User: The surface this nanobody covers is a patch of strands and loops, including the C-terminal tail, on an Ig-like domain-containing protein from Bradyrhizobium.

Target: MISTFTKTIGIVVFAGLVMAGPAAARSCIVPNIKTLDNQTVSGTMYVVSGKSCSIIVTSTRGPIFSARVVTPPSKGSVSINGNRVVYVARPGYIGDDRFVYARQGLDTINRPITRTIDVSVKVSDRL

Starting nanobody: DVQLQASGGGSVQAGGSLRLSCVASQNIFSFFLVGWYRQVPGSQRERVALILDDYILYAGSVEGRFTISRDNAKNSIYLQMNNLKPEDSAVYYCRAERSGVYWGQGTQVTVSS

Co-folded model of the target and the binder:
Amino acid sequence: MISTFTKTIGIVVFAGLVMAGPAAARSCIVPNIKTLDNQTVSGTMYVVSGKSCSIIVTSTRGPIFSARVVTPPSKGSVSINGNRVVYVARPGYIGDDRFVYARQGLDTINRPITRTIDVSVKVSDRL
Amino acid sequence: DVQLQASGGGSVQAGGSLRLSCVASQNIFSFFLVGWYRQVPGSQRERVALILDDYILYAGSVEGRFTISRDNAKNSIYLQMNNLKPEDSAVYYCRAERSGVYWGQGTQVTVSS
């Protein structure tokens, strides 16, 4: 309570102070993947062992209407869930992994275009 | 074997500055992750600042006050800590990772009010 309700406005307190849960551990970092060329584009994913990490498939120029896995990873697993490419790191594994996905969308003059993204995965015990 | 040696800790009054250094026994750019963590007794080590290849990440509580950098010629990473607060008091550890994880010995930072 605020204390006493401070009648005027419950300011309070509720303000998050108590909501300082544990500092949120980061389990997934995917730096922006640049798609400035017409060839396979590289991406990097940093993920904590046993956790999942997603890449949101978006475009600034129009809808992206599909994604698919081209080369599955050898250590973890990857799947497509809506507009997300979801990698799950194998519990207990630390090290490198790799997968390739493709996305289909439109270019700046509304022609269908497919881009292939080669993802280098770095699996750590913490980030 | 990779060895990391951290230094630069010490005691300082609130509002003061310290600069931590960590020297690696091998090329610092061979690691995709380098950075600083800190720990107070009874807690887990928490991230302070990392360099992940070309991406830099800070804990929210230190952003704007701390700056991480690295120097390839000296095989070192640094943490410049400005406007220190008592809640920054902790043992600070440097970390490097490539195929394995390497930690330095801790260096104590104590900030008195």

What holds them together?

Expert: The nanobody's CDR1 and CDR2 loops meet target Tyr46, while CDR3 and the framework meet the target's tail, Ser124 to Leu127. Numbering is sequential along each chain, rather than an antibody scheme. All structures and binding effects are predictions, and none of these nanobodies has been made or assayed.

User: Each candidate alters the running best, initially the starting nanobody. What do the swaps F32M and L50N do?

Expert: They are expected to reduce affinity sharply. Phe32 in CDR1 rests against target Tyr46 and Lys122, and Leu50 in CDR2 against target Leu127. Losing a ring and a hydrophobic partner may both hurt, but no reliable binding position emerges to show how.

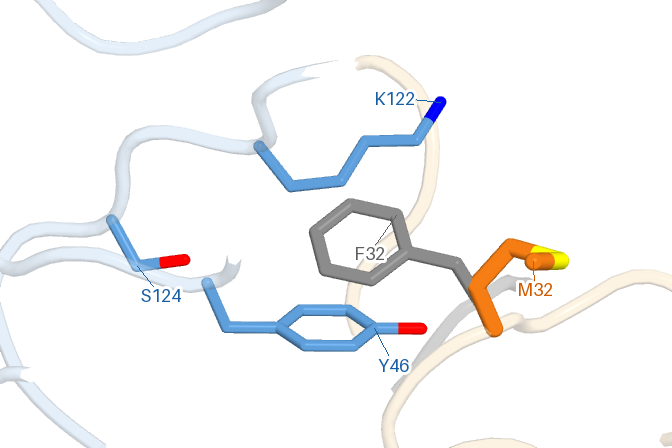
F32M near target Tyr46, Lys122 and Ser124, with the old side chain gray, the new one orange and target residues blue. The close-ups each come from a single predicted structure, whose polar contacts are dashed; the description keeps to bonds found in a majority of the models.

User: What about Y55I with E97H?

Expert: Computed binding goes down steeply. Tyr55 in CDR2 covers target Ile29 and Pro31, and Glu97 in CDR3 hydrogen-bonds to target Ser124. Both contacts are at risk, though the replacements cannot be placed with confidence.

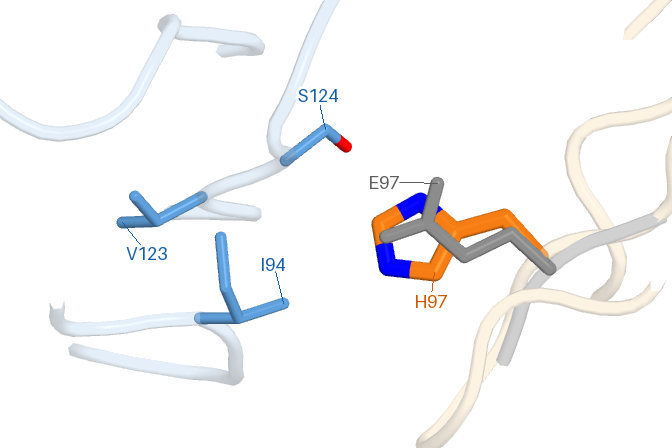
E97H overlaid on the earlier pose, near target Ile94, Val123 and Ser124.

User: And D53E with L57H?

Expert: The predicted effect is strongly negative. In CDR2, Asp53 hydrogen-bonds to target Tyr46 and Leu57 lies against target Arg26. The longer glutamate may misalign that bond, or histidine may suit arginine poorly.

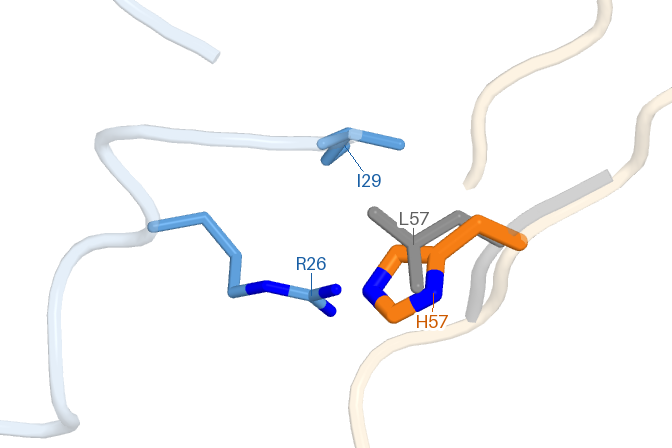
L57H overlaid on the earlier pose, near target Arg26 and Ile29.

User: How does F32M fare with L52R?

Expert: Computed binding goes far down. Besides losing the Phe32 ring, this candidate puts a charge where CDR2's Leu52 meets target Ile29 and Tyr46, plausibly a poor setting for arginine.

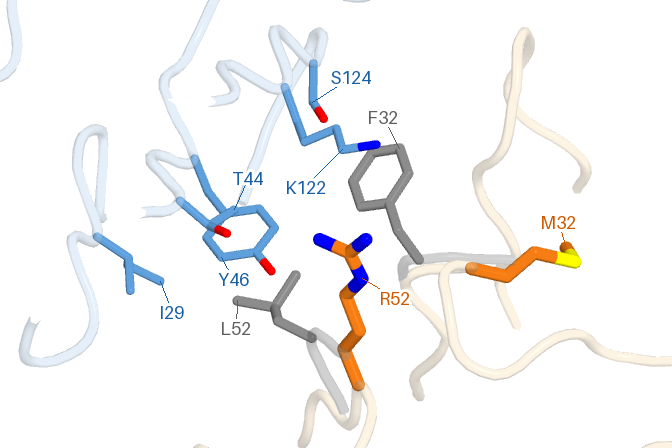
L52R and F32M overlaid on the earlier pose, near target Ile29, Tyr46 and Lys122.

User: What about L33I with Y55T?

Expert: The pair is expected to reduce affinity greatly. Leu33 in CDR1 only grazes target Leu127, while Tyr55 lies on target Ile29 and Pro31. Threonine may cover too little, but either swap could be responsible.

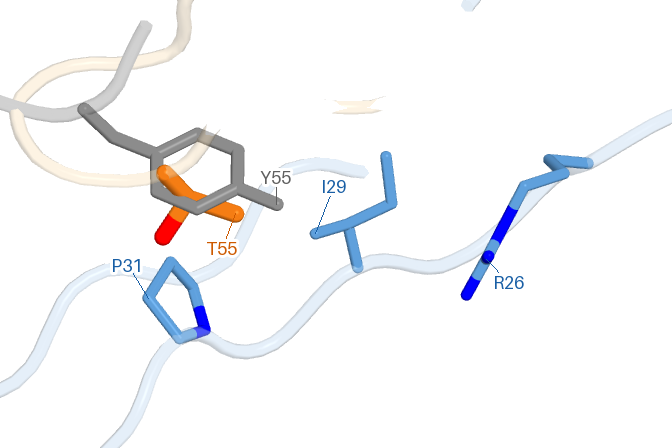
Y55T near target Arg26, Ile29 and Pro31.

User: And L33E with L50F?

Expert: The predicted effect is large and negative. Both original leucines lie near target Leu127, where a charge or a bulky ring might fit badly.

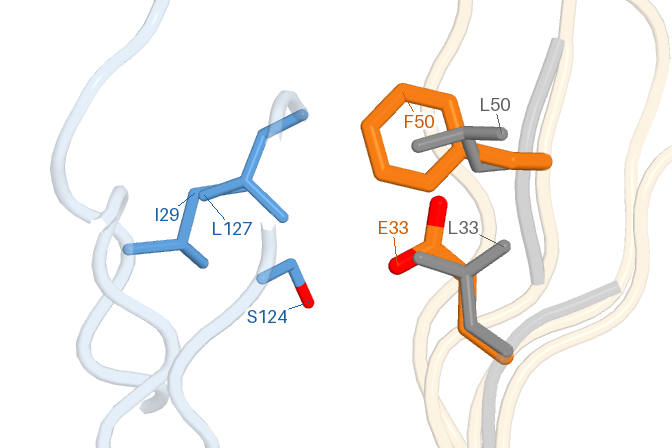
L33E and L50F overlaid on the earlier pose, near target Ile29, Ser124 and Leu127.

User: What happens with L57D and E97Y?

Expert: Computed binding goes down sharply. Aspartate could in principle pair with target Arg26, but no dependable arrangement shows it. Tyrosine may be too large for Glu97's place beside target Ser124.

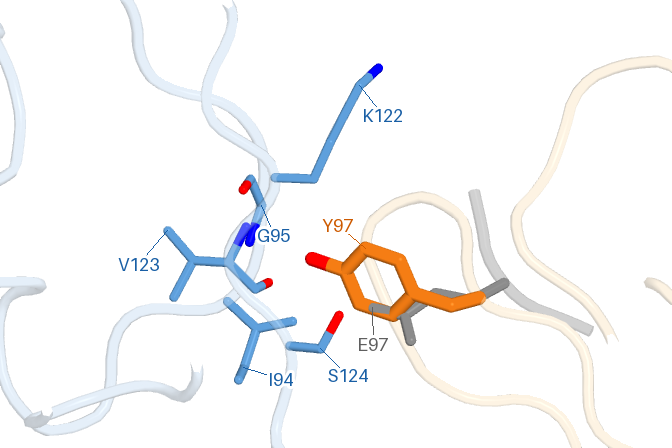
E97Y overlaid on the earlier pose, near target Ile94, Lys122 and Ser124.

User: How about F32Y with L33V?

Expert: These are expected to reduce affinity substantially. One adds a hydroxyl beside target Tyr46 and Lys122, and the other shortens a marginal contact with target Leu127. The contacts do not explain so large a loss.

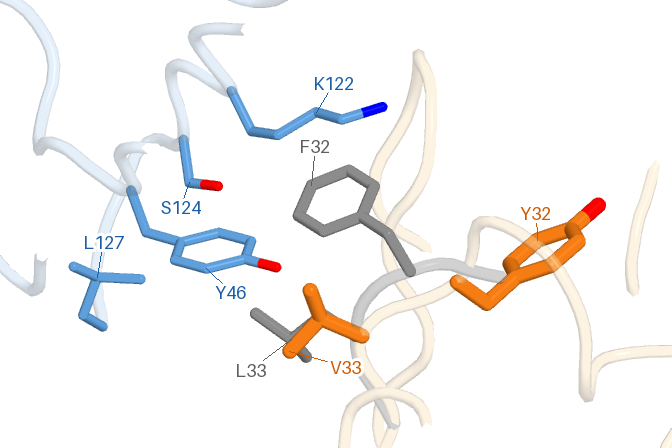
F32Y and L33V overlaid on the earlier pose, near target Tyr46, Lys122 and Leu127.

User: And F32Y with E97A?

Expert: The predicted effect is again strongly negative. Alanine removes a charge near target Asp125, but cannot hydrogen-bond to target Ser124 as Glu97 does. The added hydroxyl at nanobody position 32 remains a suspect too.

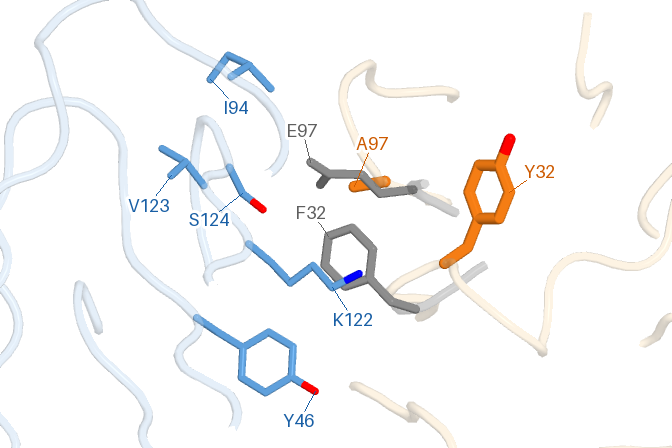
E97A and F32Y overlaid on the earlier pose, near target Tyr46, Lys122 and Ser124.

User: What do D53V and Y55V do?

Expert: Computed binding goes down heavily. Valine can neither make Asp53's hydrogen bond to target Tyr46 nor, probably, match Tyr55's reach to target Ile29 and Pro31.

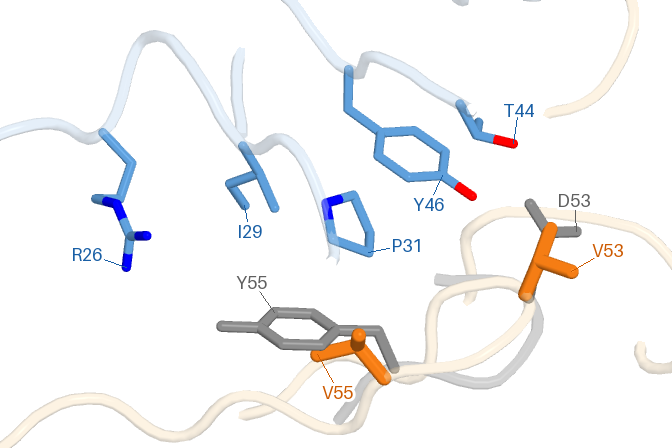
Y55V and D53V overlaid on the earlier pose, near target Ile29, Pro31 and Tyr46.

User: What about L33H with E97A?

Expert: They are expected to reduce affinity, though less drastically than the earlier pairs. A polar ring replaces the leucine near target Leu127, and the side-chain bond to target Ser124 is given up. With the docking uncertain, the milder loss is unexplained.

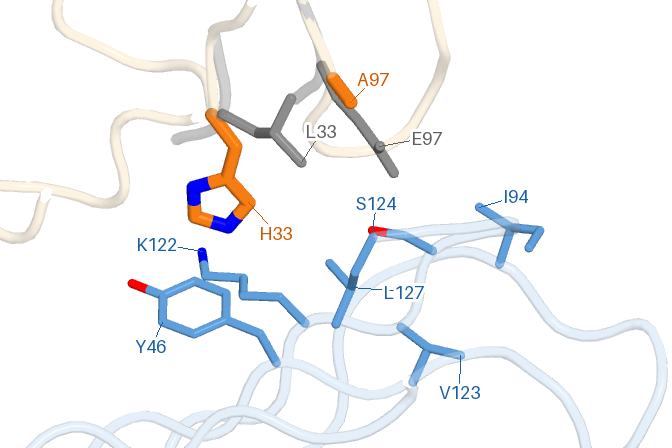
E97A and L33H overlaid on the earlier pose, near target Tyr46, Ser124 and Leu127.

User: And L50F with R95D?

Expert: The predicted effect is severely negative. Arg95 in CDR3 forms a salt bridge with target Asp125 and hydrogen-bonds to the backbone of target Arg126. Aspartate would likely repel Asp125, although the added bulk at target Leu127 may contribute.

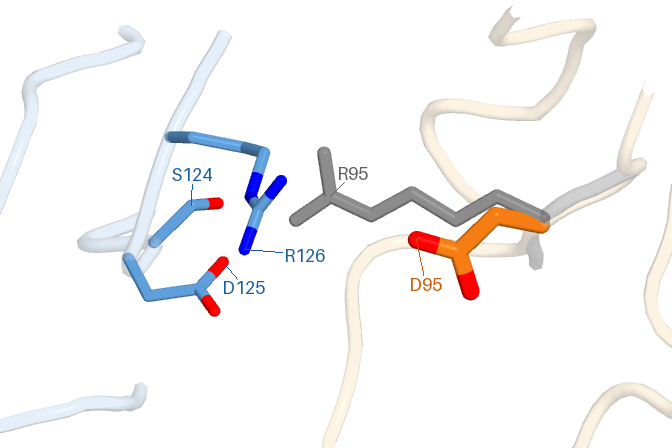
R95D overlaid on the earlier pose, near target Ser124, Asp125 and Arg126.

User: How do L33Y and Y55R fare?

Expert: Computed binding goes far down. Tyrosine may crowd the space near target Leu127, and arginine brings charge to nonpolar target Ile29 and Pro31. Like every candidate so far, this one lacks a trustworthy docking, so the start remains the running best.

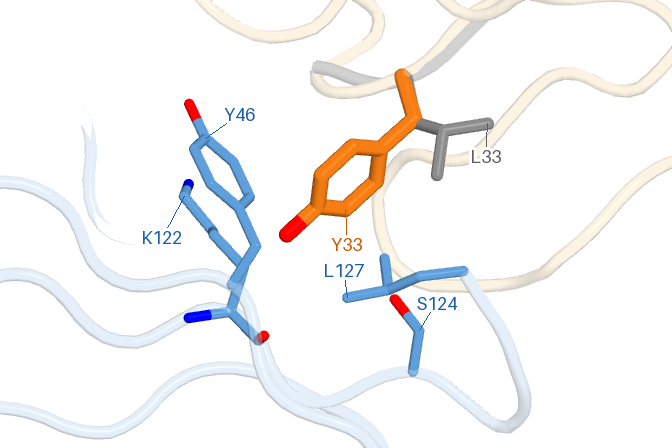
L33Y overlaid on the earlier pose, near target Tyr46, Ser124 and Leu127.

User: What about L52I, E97V and G100S?

Expert: They are expected to enhance affinity, making this the running best. Ile52 keeps target Tyr46 but leaves target Ile29. Val97 rests on target Ser124, giving up a hydrogen bond but removing the like charge near target Asp125. Ser100 in CDR3 brushes target Ile94, where glycine makes no steady contact.

Elsewhere, Phe32 and Arg95 gain contact with target Ser124, and Asp53 settles against target Tyr46. Charge relief may help, but cannot be the whole story, since the candidates with His97, Tyr97 or Ala97 lose ground. No single swap can take the credit.

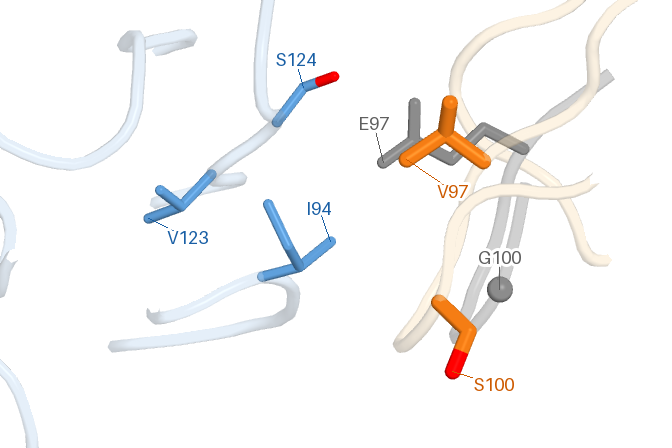
E97V and G100S near target Ile94, Val123 and Ser124.

User: And S99D with V101A?

Expert: Computed binding goes up, and both CDR3 swaps carry forward. Asp99, like the serine, only skims target Ile94 and Gly95. Ala101 has a lighter touch than valine on target Ile94 and Asp125. These contacts do not explain the gain.

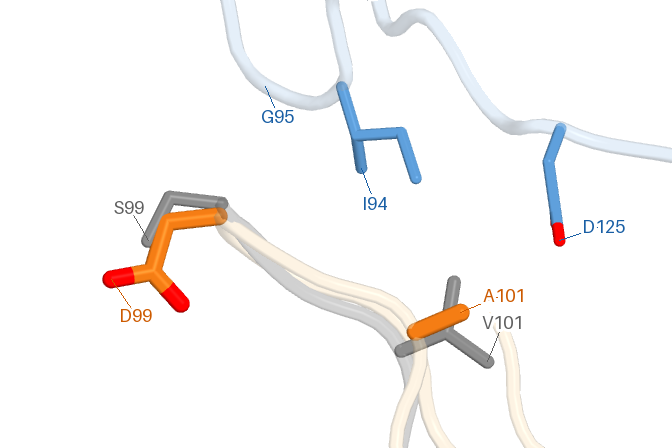
V101A and S99D near target Ile94, Gly95 and Asp125.

User: What do Y55L and Y58Q do?

Expert: The predicted effect is positive, and both join the running best. Tyr55 by now rests only on target Pro31, whereas Leu55 lies against target Tyr46, perhaps extending the nonpolar cover on that ring. Position 58 in CDR2 has no steady target contact either way, though an indirect effect is possible.

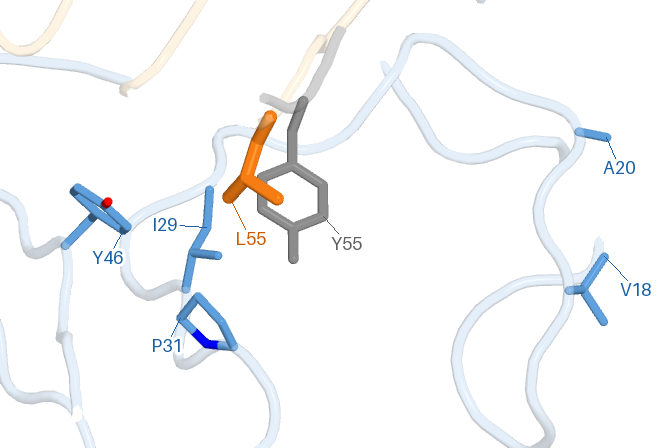
Y55L near target Ile29, Pro31 and Tyr46.

User: What about I52L, L55Y and Q58Y?

Expert: These reversions are expected to reduce affinity sharply. They replace two side chains touching target Tyr46, and the docking becomes uncertain. This candidate differs from the previous running best only by Leu52, which suggests that isoleucine matters alongside the altered CDR3.

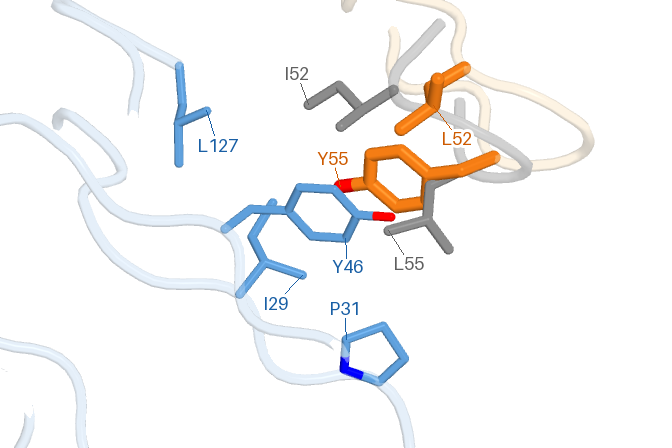
L55Y and I52L overlaid on the earlier pose, near target Ile29, Pro31 and Tyr46.

User: And just I52L with L55Y?

Expert: Computed binding again goes far down, with no reliable docking. Keeping Gln58 does not rescue it, which points to Ile52 and Leu55 against target Tyr46.

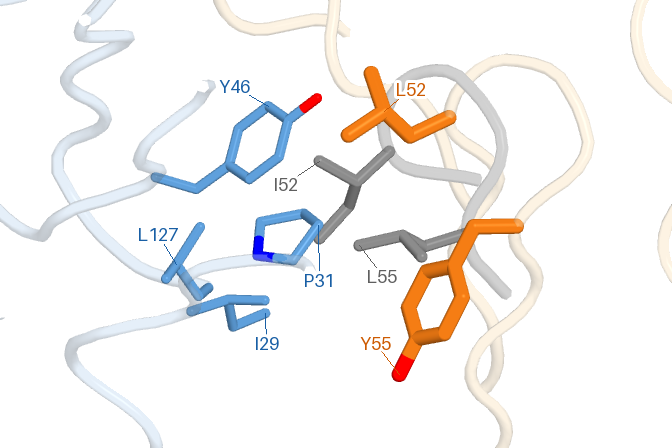
L55Y and I52L overlaid on the earlier pose, near target Pro31, Tyr46 and Leu127.

User: Which design is best overall?

Expert: The one carrying L52I, Y55L, Y58Q, E97V, S99D, G100S and V101A. Its predicted binding is far better than the start's, and its interface is confidently modelled.

Final nanobody: DVQLQASGGGSVQAGGSLRLSCVASQNIFSFFLVGWYRQVPGSQRERVALIIDDLILQAGSVEGRFTISRDNAKNSIYLQMNNLKPEDSAVYYCRAVRDSAYWGQGTQVTVSS

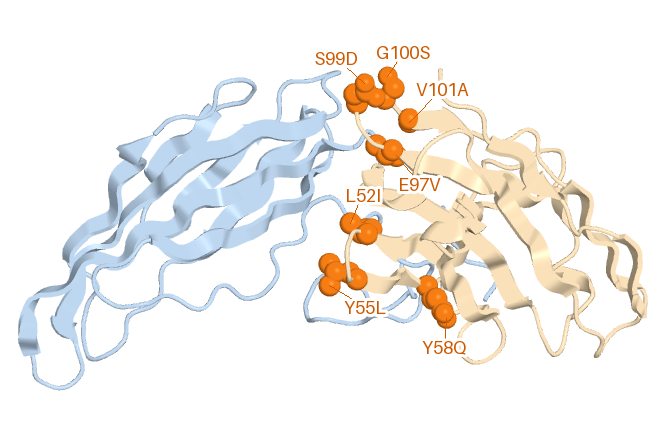
The final complex, with the target pale blue, the nanobody pale orange and side chains that differ from the start as orange spheres.

User: What does this target want from a binder?

Expert: The predictions favor surrounding target Tyr46 with nonpolar side chains, here Phe32, Ile52 and Leu55. A short acidic residue, Asp53, hydrogen-bonds to that tyrosine and forms a salt bridge with target Lys122.

Along the tail, they favor a compact, uncharged Val97 at target Ser124, a positive Arg95 for target Asp125, and the framework's aromatic Tyr37 and Trp103 against target Arg126. Target Leu127 takes hydrophobic contact from Leu50 and a backbone hydrogen bond from framework Arg47.

They disfavor acid facing target Asp125, charge at nanobody positions 52 and 55, and replacing Phe32, Leu33, Leu50, Asp53 or Leu57. Because the swaps come in groups, these cautions are firmer for the combinations than for any single residue.